# Substitutions in a minibinder designed against oligoribonuclease

The target is oligoribonuclease, an enzyme that degrades very short RNA fragments to single nucleotides.

Target sequence: MTAKNPLIWMDLEMTGLDPERERIIEIAVLITDNALEIVAEGPDLVVHQPESLLEQMDDWNRKHHGASGLTERVRASQVSEAEAEAQVLAFLREHVKQGAAPLAGNSIHQDRRFLRRYMPQIDDYLHYRNVDVSSVKELVKRWYPAVYSKRPSKVGTHRALDDIRESVAELRYYRDQVFVPLSDDSQ

Starting minibinder: NEKEELDELYELAEKFMEKLEKWLEKNGKKKSAEELDEEFQKMFDEFVEEFYEAMSGFSPDSREYAEFMLDKLGNEIENEFLKAKKKLEEEKQ

Modelled complex:
């Protein structure tokens, strides 16, 4: 069964910010329907990368991924970038039609730059537009500061799939607080 | 070089986090959530200004990457503030 007006949610963890030099080390995906209900949870894959890339991470990423344990999981992983791309793509093909769903997340344009470069079959499968929760967050901050100050904090787990669930909850919070209420027909 | 330029920016972020932690320790229990939000925003805006000042001598490519870095780091800093604010509110109960 194909969800109505689906969104494809992803979160990528990378060795750094520059897609020219840095690589994907974790990718997770899930799908929501028009009501922002999660209708399918896809894989959360830790992607193997060579030790030289891990050693060249800047101080912030080395500390962050070291503390979360992600760096050790990357060393231990037997999943290549190509294998991760194939698994995510297979999941997407089971649930959404090519080009039907925008990519969603926080600051998701940054994740999309990495997809275009390293997982282009995924990027080609997505609708060309994004739904960026960080853009909505910025408007809420400016126009509805009381709503902004009460936004849910993120627990900060060590897995990308949990971060996606938090991003969905964040968008749902903004929809419920600052958007005109949905009609019964649109639900 | 580009690595040294980016490391300088990460050092600014770390100094800001230390400043934020000290400020929360001194003021967190004394101020309302709204006062904390307003003062945090002023501190964060100053950090962003310092970040852009540090970029002023960077190459165009380095400035582009630094702006992406600022977006990522800024989100992390804001989330740490929200977590700390929530913890302080729970301690008042």
């Amino acid at each position: 069964m194909t969800a109505k007006n689906p969104l494809i949610w992803m979160d990528l963890e990378m060795t750094g910010l520059d897609p020219e030099r840095e690589r994907i080390i974790e990718i997770a995906v899930l799908i929501t329907d028009n009501a922002l209900e999660i209708v399918a949870e896809g894989p959360d894959l830790v992607v193997h990368q060579p030790e030289s890339l891990l050693e060249q991470m800047d101080d912030w990423n080395r500390k962050h991924h070291g503390a979360s344990g992600l760096t050790e999981r990357v060393r231990a992983s037997q999943v290549s970038e190509a294998e991760a791309e194939a698994q995510v793509l297979a999941f997407l093909r089971e649930h959404v039609k090519q080009g039907a769903a925008p990519l969603a997340g926080n600051s998701i344009h940054q994740d999309r730059r990495f997809l275009r470069r390293y997982m282009p079959q995924i990027d080609d499968y997505l609708h060309y537009r994004n739904v960026d929760v960080s853009s909505v967050k910025e408007l809420v901050k400016r126009w509805y500061p009381a709503v902004y100050s009460k936004r849910p904090s993120k627990v900060g787990t060590h897995r990308a799939l949990d971060d996606i669930r938090e991003s969905v909850a964040e968008l749902r919070y903004y929809r419920d607080q600052v958007f005109v209420p949905l009609s019964d027909d649109s639900q | 070089n580009e690595k040294e330029e980016l490391d300088e920016l990460y050092e600014l972020a770390e100094k800001f986090m230390e400043k934020l932690e000290k400020w929360l320790e001194k003021n967190g229990k004394k101020k309302s959530a709204e006062e904390l939000d307003e003062e945090f925003q002023k501190m964060f805006d100053e950090f962003v200004e310092e970040f852009y000042e540090a970029m002023s001598g960077f190459s165009p490519d380095s400035r582009e990457y630094a702006e992406f870095m600022l977006d990522k780091l800024g989100n992390e800093i804001e989330n740490e503030f929200l977590k700390a604010k929530k913890k302080l509110e729970e301690e008042k109960q």

One side of the target site combines the hydrophobic side chains of Leu17 and Trp60 with acidic residues, including Asp18, Glu20, Asp58 and Asp59. The other side is more basic, comprising Lys137, Lys141 and the loop from Arg151 to Val155. The 93-residue binder meets this surface mainly through helix 3, with additional contact from helix 1. All structures and outcomes described here are computational predictions, and none has been measured. Each variant is made from the running best and compared with it.

(1) Lys86Glu replaces a lysine on binder helix 3 that only grazes target Ser153. The variant outperforms the starting design in silico and becomes the running best. Glu86 forms hydrogen bonds with both the backbone and the side chain of Ser153. A carboxylate is a good acceptor for these groups, and it probably also suits a loop bearing target Arg151 and Lys154 better than another positive charge does.

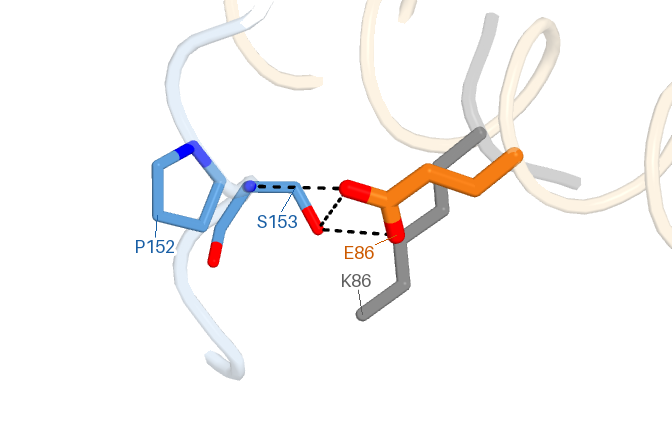
Lys86Glu beside target Pro152 and Ser153, with the old side chain in gray, the new one in orange and target residues in blue. Each close-up shows one of several predicted models, with close polar atoms joined by dashes; a bond that most other predictions lack is treated as absent in the text.

(2) Leu82Met and Lys85Tyr are introduced together on helix 3. Leu82 lies against target Arg151 and Ser153, while Lys85 donates a hydrogen bond to the backbone of target Ser149. Predicted affinity falls sharply, and the pair is discarded. The variant cannot be placed reliably on the target, so its contacts are unknown. Altered packing at position 82, loss of the lysine's hydrogen bond, or both could be responsible.

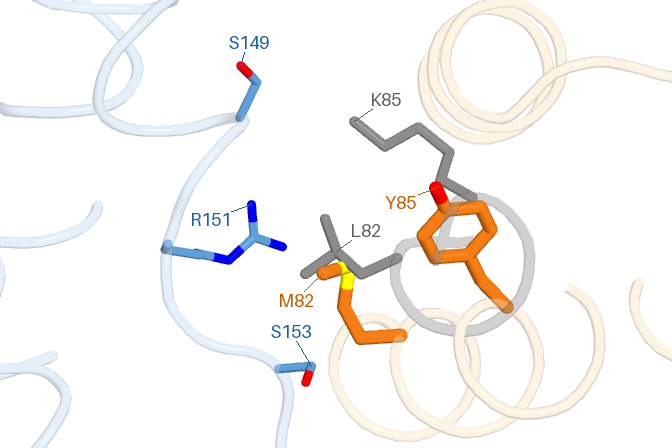
Leu82Met and Lys85Tyr with target Ser149, Arg151 and Ser153.

(3) Glu78Val changes a helix 3 residue that forms salt bridges with target Lys137, Lys141 and Arg151 and a hydrogen bond with target Tyr148. The substitution is predicted to destabilize the complex severely and is not kept. No dependable binding mode emerges. Valine is short and uncharged, so it probably leaves this cluster of positive charges without a partner.

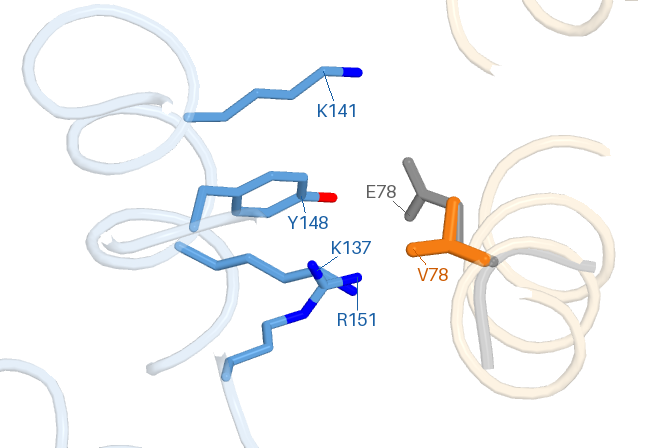
Glu78Val, overlaid on the earlier design's pose, with target Lys137, Lys141, Tyr148 and Arg151.

(4) Lys3Ala is combined with Lys83Tyr. On helix 1, Lys3 has no persistent contact with the target, and on helix 3, Lys83 brushes target Ser153, Lys154 and Val155. The variant underperforms in silico and is set aside. Its position on the target is uncertain. The sparse contacts of the original lysines do not explain the loss, which cannot be assigned to either substitution.

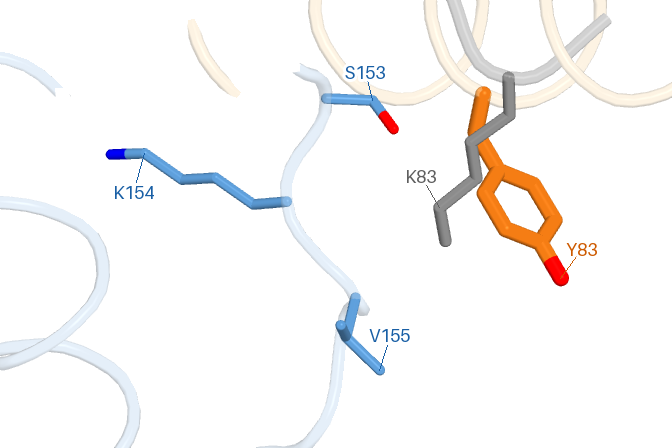
Lys83Tyr with target Ser153, Lys154 and Val155.

(5) Asp37Ser and Asn79Leu alter helices 2 and 3, respectively. Asp37 has marginal contact with target Ser149, whereas Asn79 rests against target Lys154 and forms a hydrogen bond with its backbone. Predicted affinity falls steeply, and neither substitution is retained. The bound arrangement is poorly defined. Leucine is close to asparagine in size but lacks its amide, making a lost backbone hydrogen bond a plausible cause, although Ser37 may contribute.

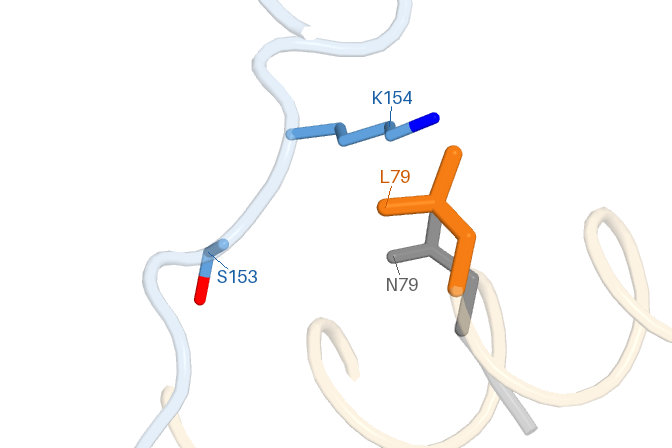
Asn79Leu with target Ser153 and Lys154.

(6) Tyr65Trp and Asn79Tyr place larger side chains at separate points on helix 3. Tyr65 contacts target Leu17 and forms a hydrogen bond with target Asp58, and Asn79 engages target Lys154 as before. In silico, this variant underperforms by a wide margin and is dropped. No reliable structure of the complex is obtained. Either ring could crowd the interface, and the amide at position 79 is again absent, but these effects cannot be separated.

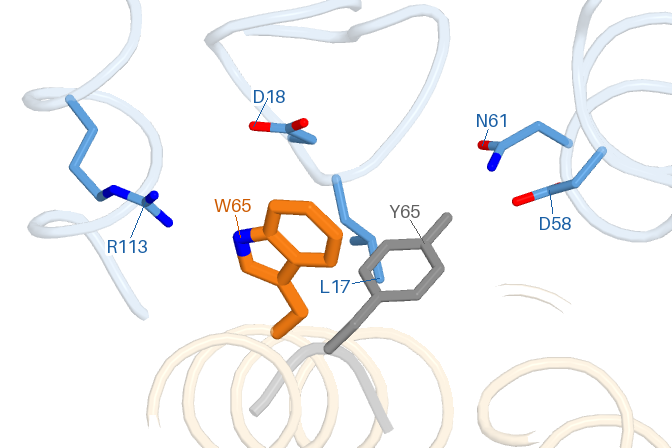
Tyr65Trp with target Leu17, Asp18, Asp58, Asn61 and Arg113.

(7) Asp7Glu accompanies Asn79Phe. Asp7, on helix 1, touches the similarly charged target Asp59, while Asn79 supplies the hydrogen bond to the backbone of target Lys154. The pair is predicted to destabilize the complex greatly, so the running best stands. The variant has no well-determined placement. Glu7 preserves the negative charge, whereas Phe79 eliminates side-chain hydrogen bonding. Replacement of Asn79 is common to variants 5 to 7, which implicates that position without isolating it.

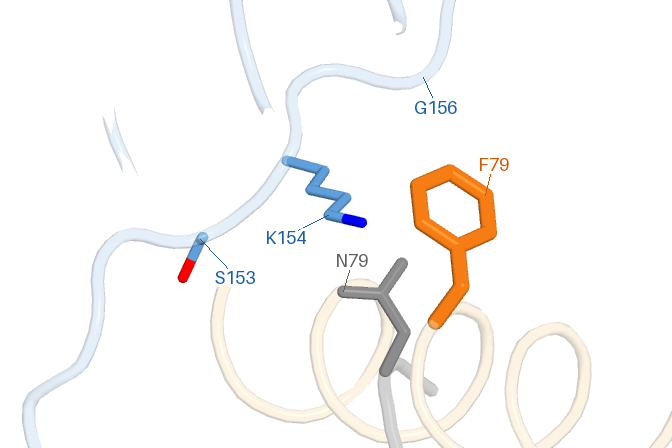
Asn79Phe with target Ser153, Lys154 and Gly156.

(8) Lys72Arg exchanges one basic residue for another on helix 3, where the lysine lies against target Trp60. Predicted affinity is essentially unchanged, and lysine is retained. Arg72 contacts target Leu17 as well as Trp60 and forms a salt bridge with target Glu13. Elsewhere, binder Tyr65, Phe68 and Glu86 gain contact with target Asp18, Arg113 and Ser153, respectively, but Tyr65 loses its hydrogen bond to target Asp58. The gains and the loss may offset one another, and additional contacts evidently need not yield a better prediction.

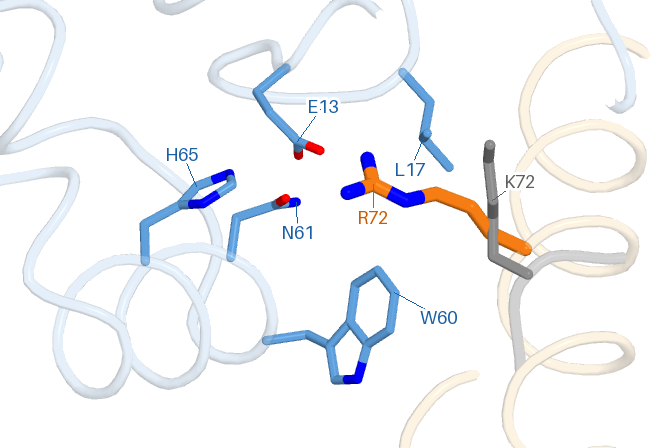
Lys72Arg with target Glu13, Leu17 and Trp60.

(9) Asp7Ala removes the helix 1 carboxylate that sits against target Asp59. The variant performs about as well as the running best in silico and is not adopted. Ala7 makes no lasting contact with the target. Relief of charge repulsion may be balanced by lost packing, or this position may simply contribute little.

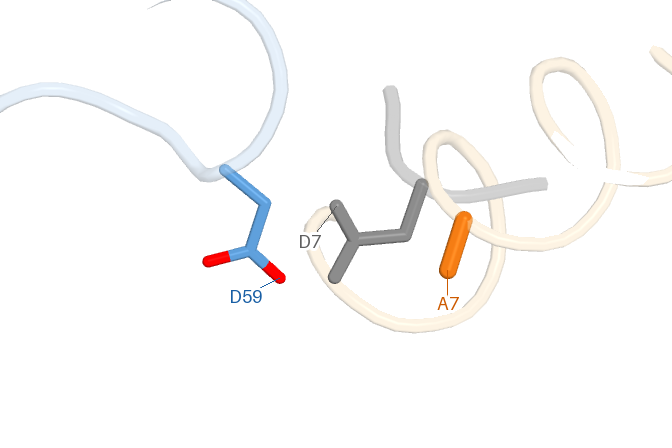
Asp7Ala with target Asp59.

(10) Leu82Thr alters the helix 3 side chain that lies against target Arg151 and Ser153. A large fall in predicted affinity follows, and leucine stays. The variant cannot be positioned with confidence. Threonine is shorter, more polar and less favorable in a helix, so it may fail to cover the aliphatic portion of Arg151. This single substitution shows that position 82 is sensitive, although it does not establish what methionine did in variant 2.

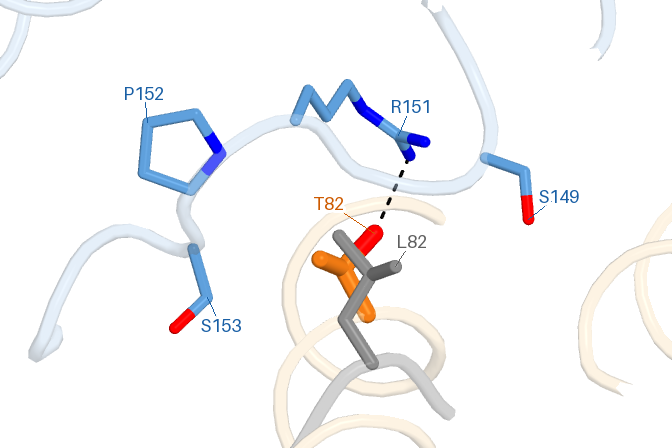
Leu82Thr with target Ser149, Arg151, Pro152 and Ser153.

(11) Asp37Tyr introduces an aromatic ring on helix 2, where the aspartate only skims target Ser149. The substitution is predicted to destabilize the complex and is not carried forward. Tyr37 makes fuller contact with Ser149, so the contacts do not account for the result. One possibility is that a negative charge suits the binder surface near the basic side of the site.

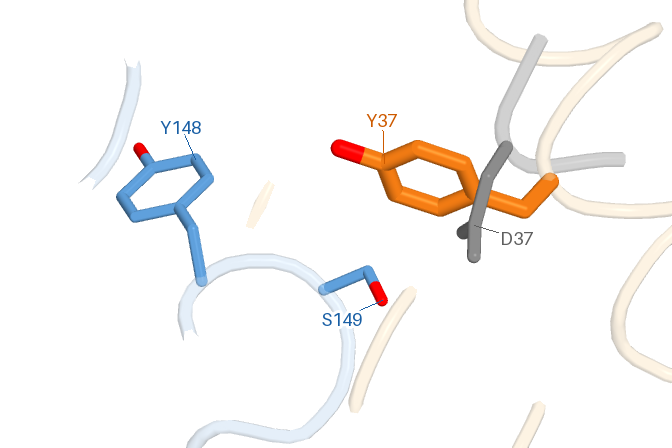
Asp37Tyr with target Tyr148 and Ser149.

(12) Glu2Lys reverses a charge at the start of helix 1, where the glutamate forms a salt bridge with target Arg21. There is no appreciable change in predicted affinity, and the running best is kept. Lys2 has no consistent target partner, while binder Tyr65 and Glu86 gain contact with target Asp18 and Ser153, respectively. The original salt bridge probably adds little, as is common for ion pairs near a chain end.

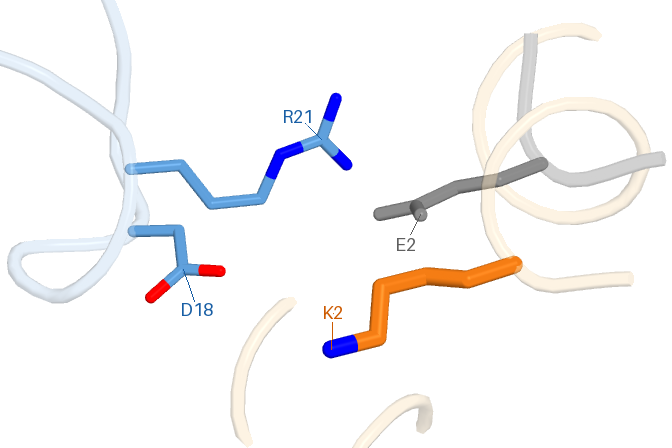
Glu2Lys with target Asp18 and Arg21.

(13) Tyr65Leu replaces the helix 3 ring that contacts target Leu17 and forms a hydrogen bond with target Asp58. Predicted affinity rises, and this variant, carrying Glu86 and Leu65, becomes the running best. Leu65 nestles against target Leu17 and Asp18. The gain comes despite loss of the Asp58 hydrogen bond, loss of the salt bridge between binder Glu78 and target Lys141, and a closer approach of binder Glu2 to the like-charged target Asp18. A compact aliphatic side chain may fit this surface better than an aromatic one.

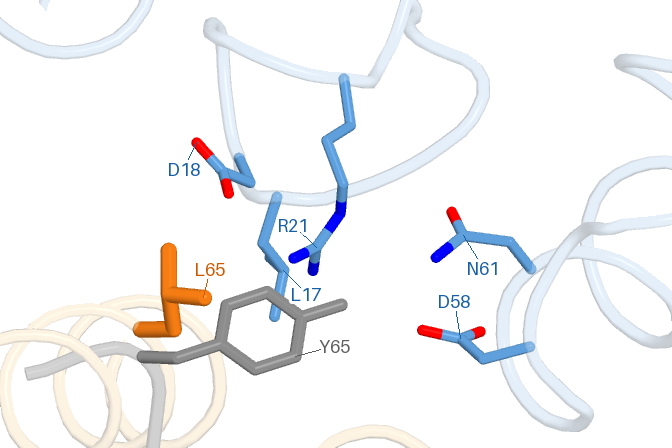
Tyr65Leu with target Leu17, Asp18, Arg21, Asp58 and Asn61.

(14) Phe68Tyr adds a hydroxyl group to a helix 3 ring that lies against target Met14, Leu17 and Gln110. The variant underperforms the running best in silico and is rejected. Tyr68 still contacts Leu17 and Gln110 but no longer reaches Met14, and it gains no hydrogen bond to the target. The likely cost is accommodating a longer side chain with an unpartnered polar tip.

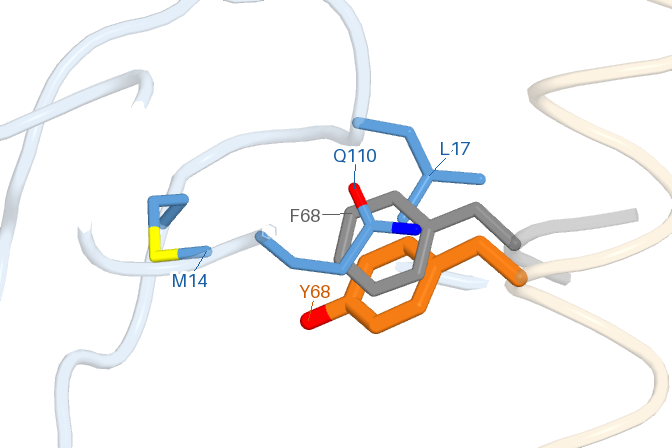
Phe68Tyr with target Met14, Leu17 and Gln110.

(15) Asn79Ile, made alone, replaces the amide that touches target Lys154 and bonds to its backbone. It is predicted to destabilize the complex strongly, and asparagine is retained. Ile79 has no persistent target contact. The hydrogen bonds from binder Asn75 to target Lys137 and from binder Glu86 to the backbone of target Ser153 also disappear. Asn79 therefore appears to help hold this part of helix 3 against the loop, an interpretation consistent with the leucine, tyrosine and phenylalanine variants.

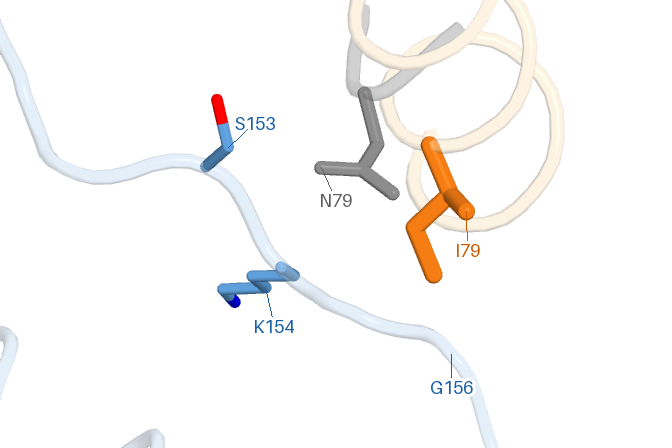
Asn79Ile with target Ser153, Lys154 and Gly156.

(16) Asp61Lys and Phe68Ile are made together on helix 3. Asp61 has no regular target partner, and Phe68 contacts target Met14, Leu17 and Gln110. The pair is predicted to stabilize the complex, and both substitutions enter the running best. Lys61 forms salt bridges with target Asp18 and Glu20, while Ile68 retains contact only with Gln110. On helix 1, binder Leu6 and Tyr10 gain contact with target Leu17 and Asp59, respectively, and binder Asp7 approaches the like-charged target Asp58. Charge complementarity at position 61 is a plausible source of the gain, but the smaller residue at 68 may also let the binder settle differently, and neither is tested alone.

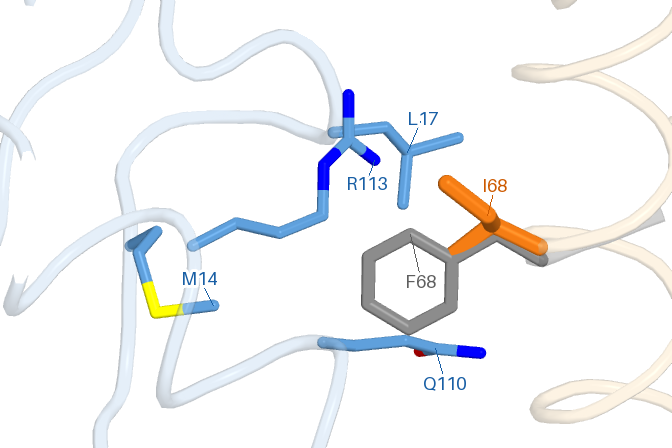
Phe68Ile with target Met14, Leu17, Gln110 and Arg113.

(17) Glu64Gln neutralizes a helix 3 residue that forms a salt bridge with target Arg113. In silico, the variant is on a par with the running best, which keeps its glutamate. Gln64 makes only slight contact with Arg113. The ion pair seems dispensable, perhaps because its attraction is offset by the cost of shedding water from the charges.

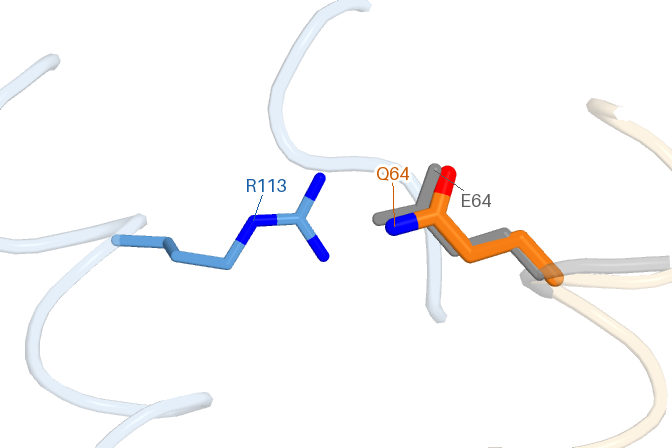
Glu64Gln with target Arg113.

(18) Lys61Arg preserves the positive charge that pairs with target Asp18 and Glu20. Predicted affinity falls, and lysine remains. Arg61 keeps the salt bridge to Asp18, loses the one to Glu20 and lies near the like-charged target Arg113. Binder Met69 gains contact with target Leu17, but binder Lys3 and Leu6 lose theirs with target Asp58 and Leu17, respectively. The longer, broader arginine probably places its charge less favorably.

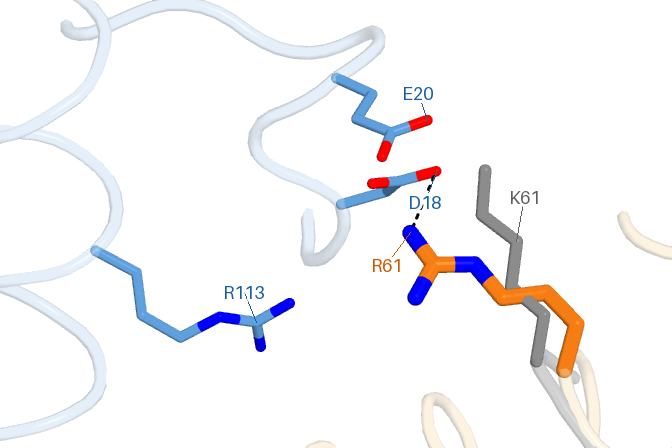
Lys61Arg with target Asp18, Glu20 and Arg113.

The best design overall is variant 16, which differs from the start by Asp61Lys, Tyr65Leu, Phe68Ile and Lys86Glu. It greatly outperforms the starting design in silico, and its interface is modelled with confidence.

Final minibinder: NEKEELDELYELAEKFMEKLEKWLEKNGKKKSAEELDEEFQKMFDEFVEEFYEAMSGFSPKSRELAEIMLDKLGNEIENEFLKAKEKLEEEKQ

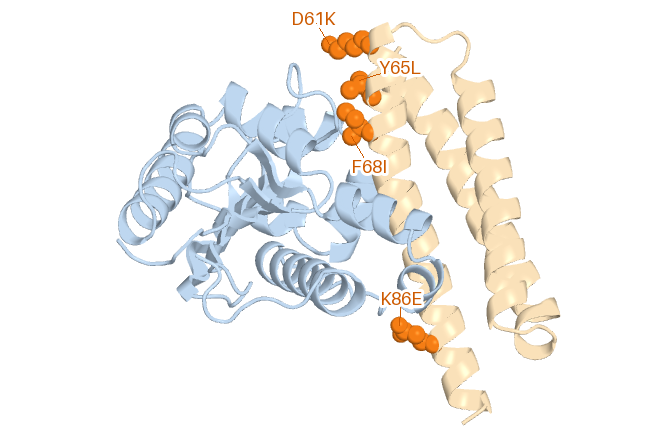
The final complex, with the target in pale blue, the binder in pale orange and side chains that differ from the start as orange spheres.

The predictions favor a binder whose helix 3 matches each side of the site. On the basic side, they call for a carboxylate at position 78 facing target Lys137 and Arg151, an asparagine at 79 for the backbone of target Lys154, and a leucine at 82 against target Arg151 and Ser153. A glutamate at 86 adds hydrogen bonds to Ser153. On the acidic side, they prefer lysine to arginine at 61, opposite target Asp18 and Glu20, and leucine to tyrosine at 65, against target Leu17. Isoleucine at 68 is supported only in combination with Lys61. Binder Tyr10, Lys72, Leu73 and Glu76 surround target Trp60, although only position 72 is varied, and it tolerates arginine.

The charges at binder positions 2, 7 and 64 individually have little predicted effect. The changes most clearly disfavored are hydrophobic replacement of Glu78 or Asn79 and a short polar residue in place of Leu82, with smaller penalties for tyrosine at 37 or 68.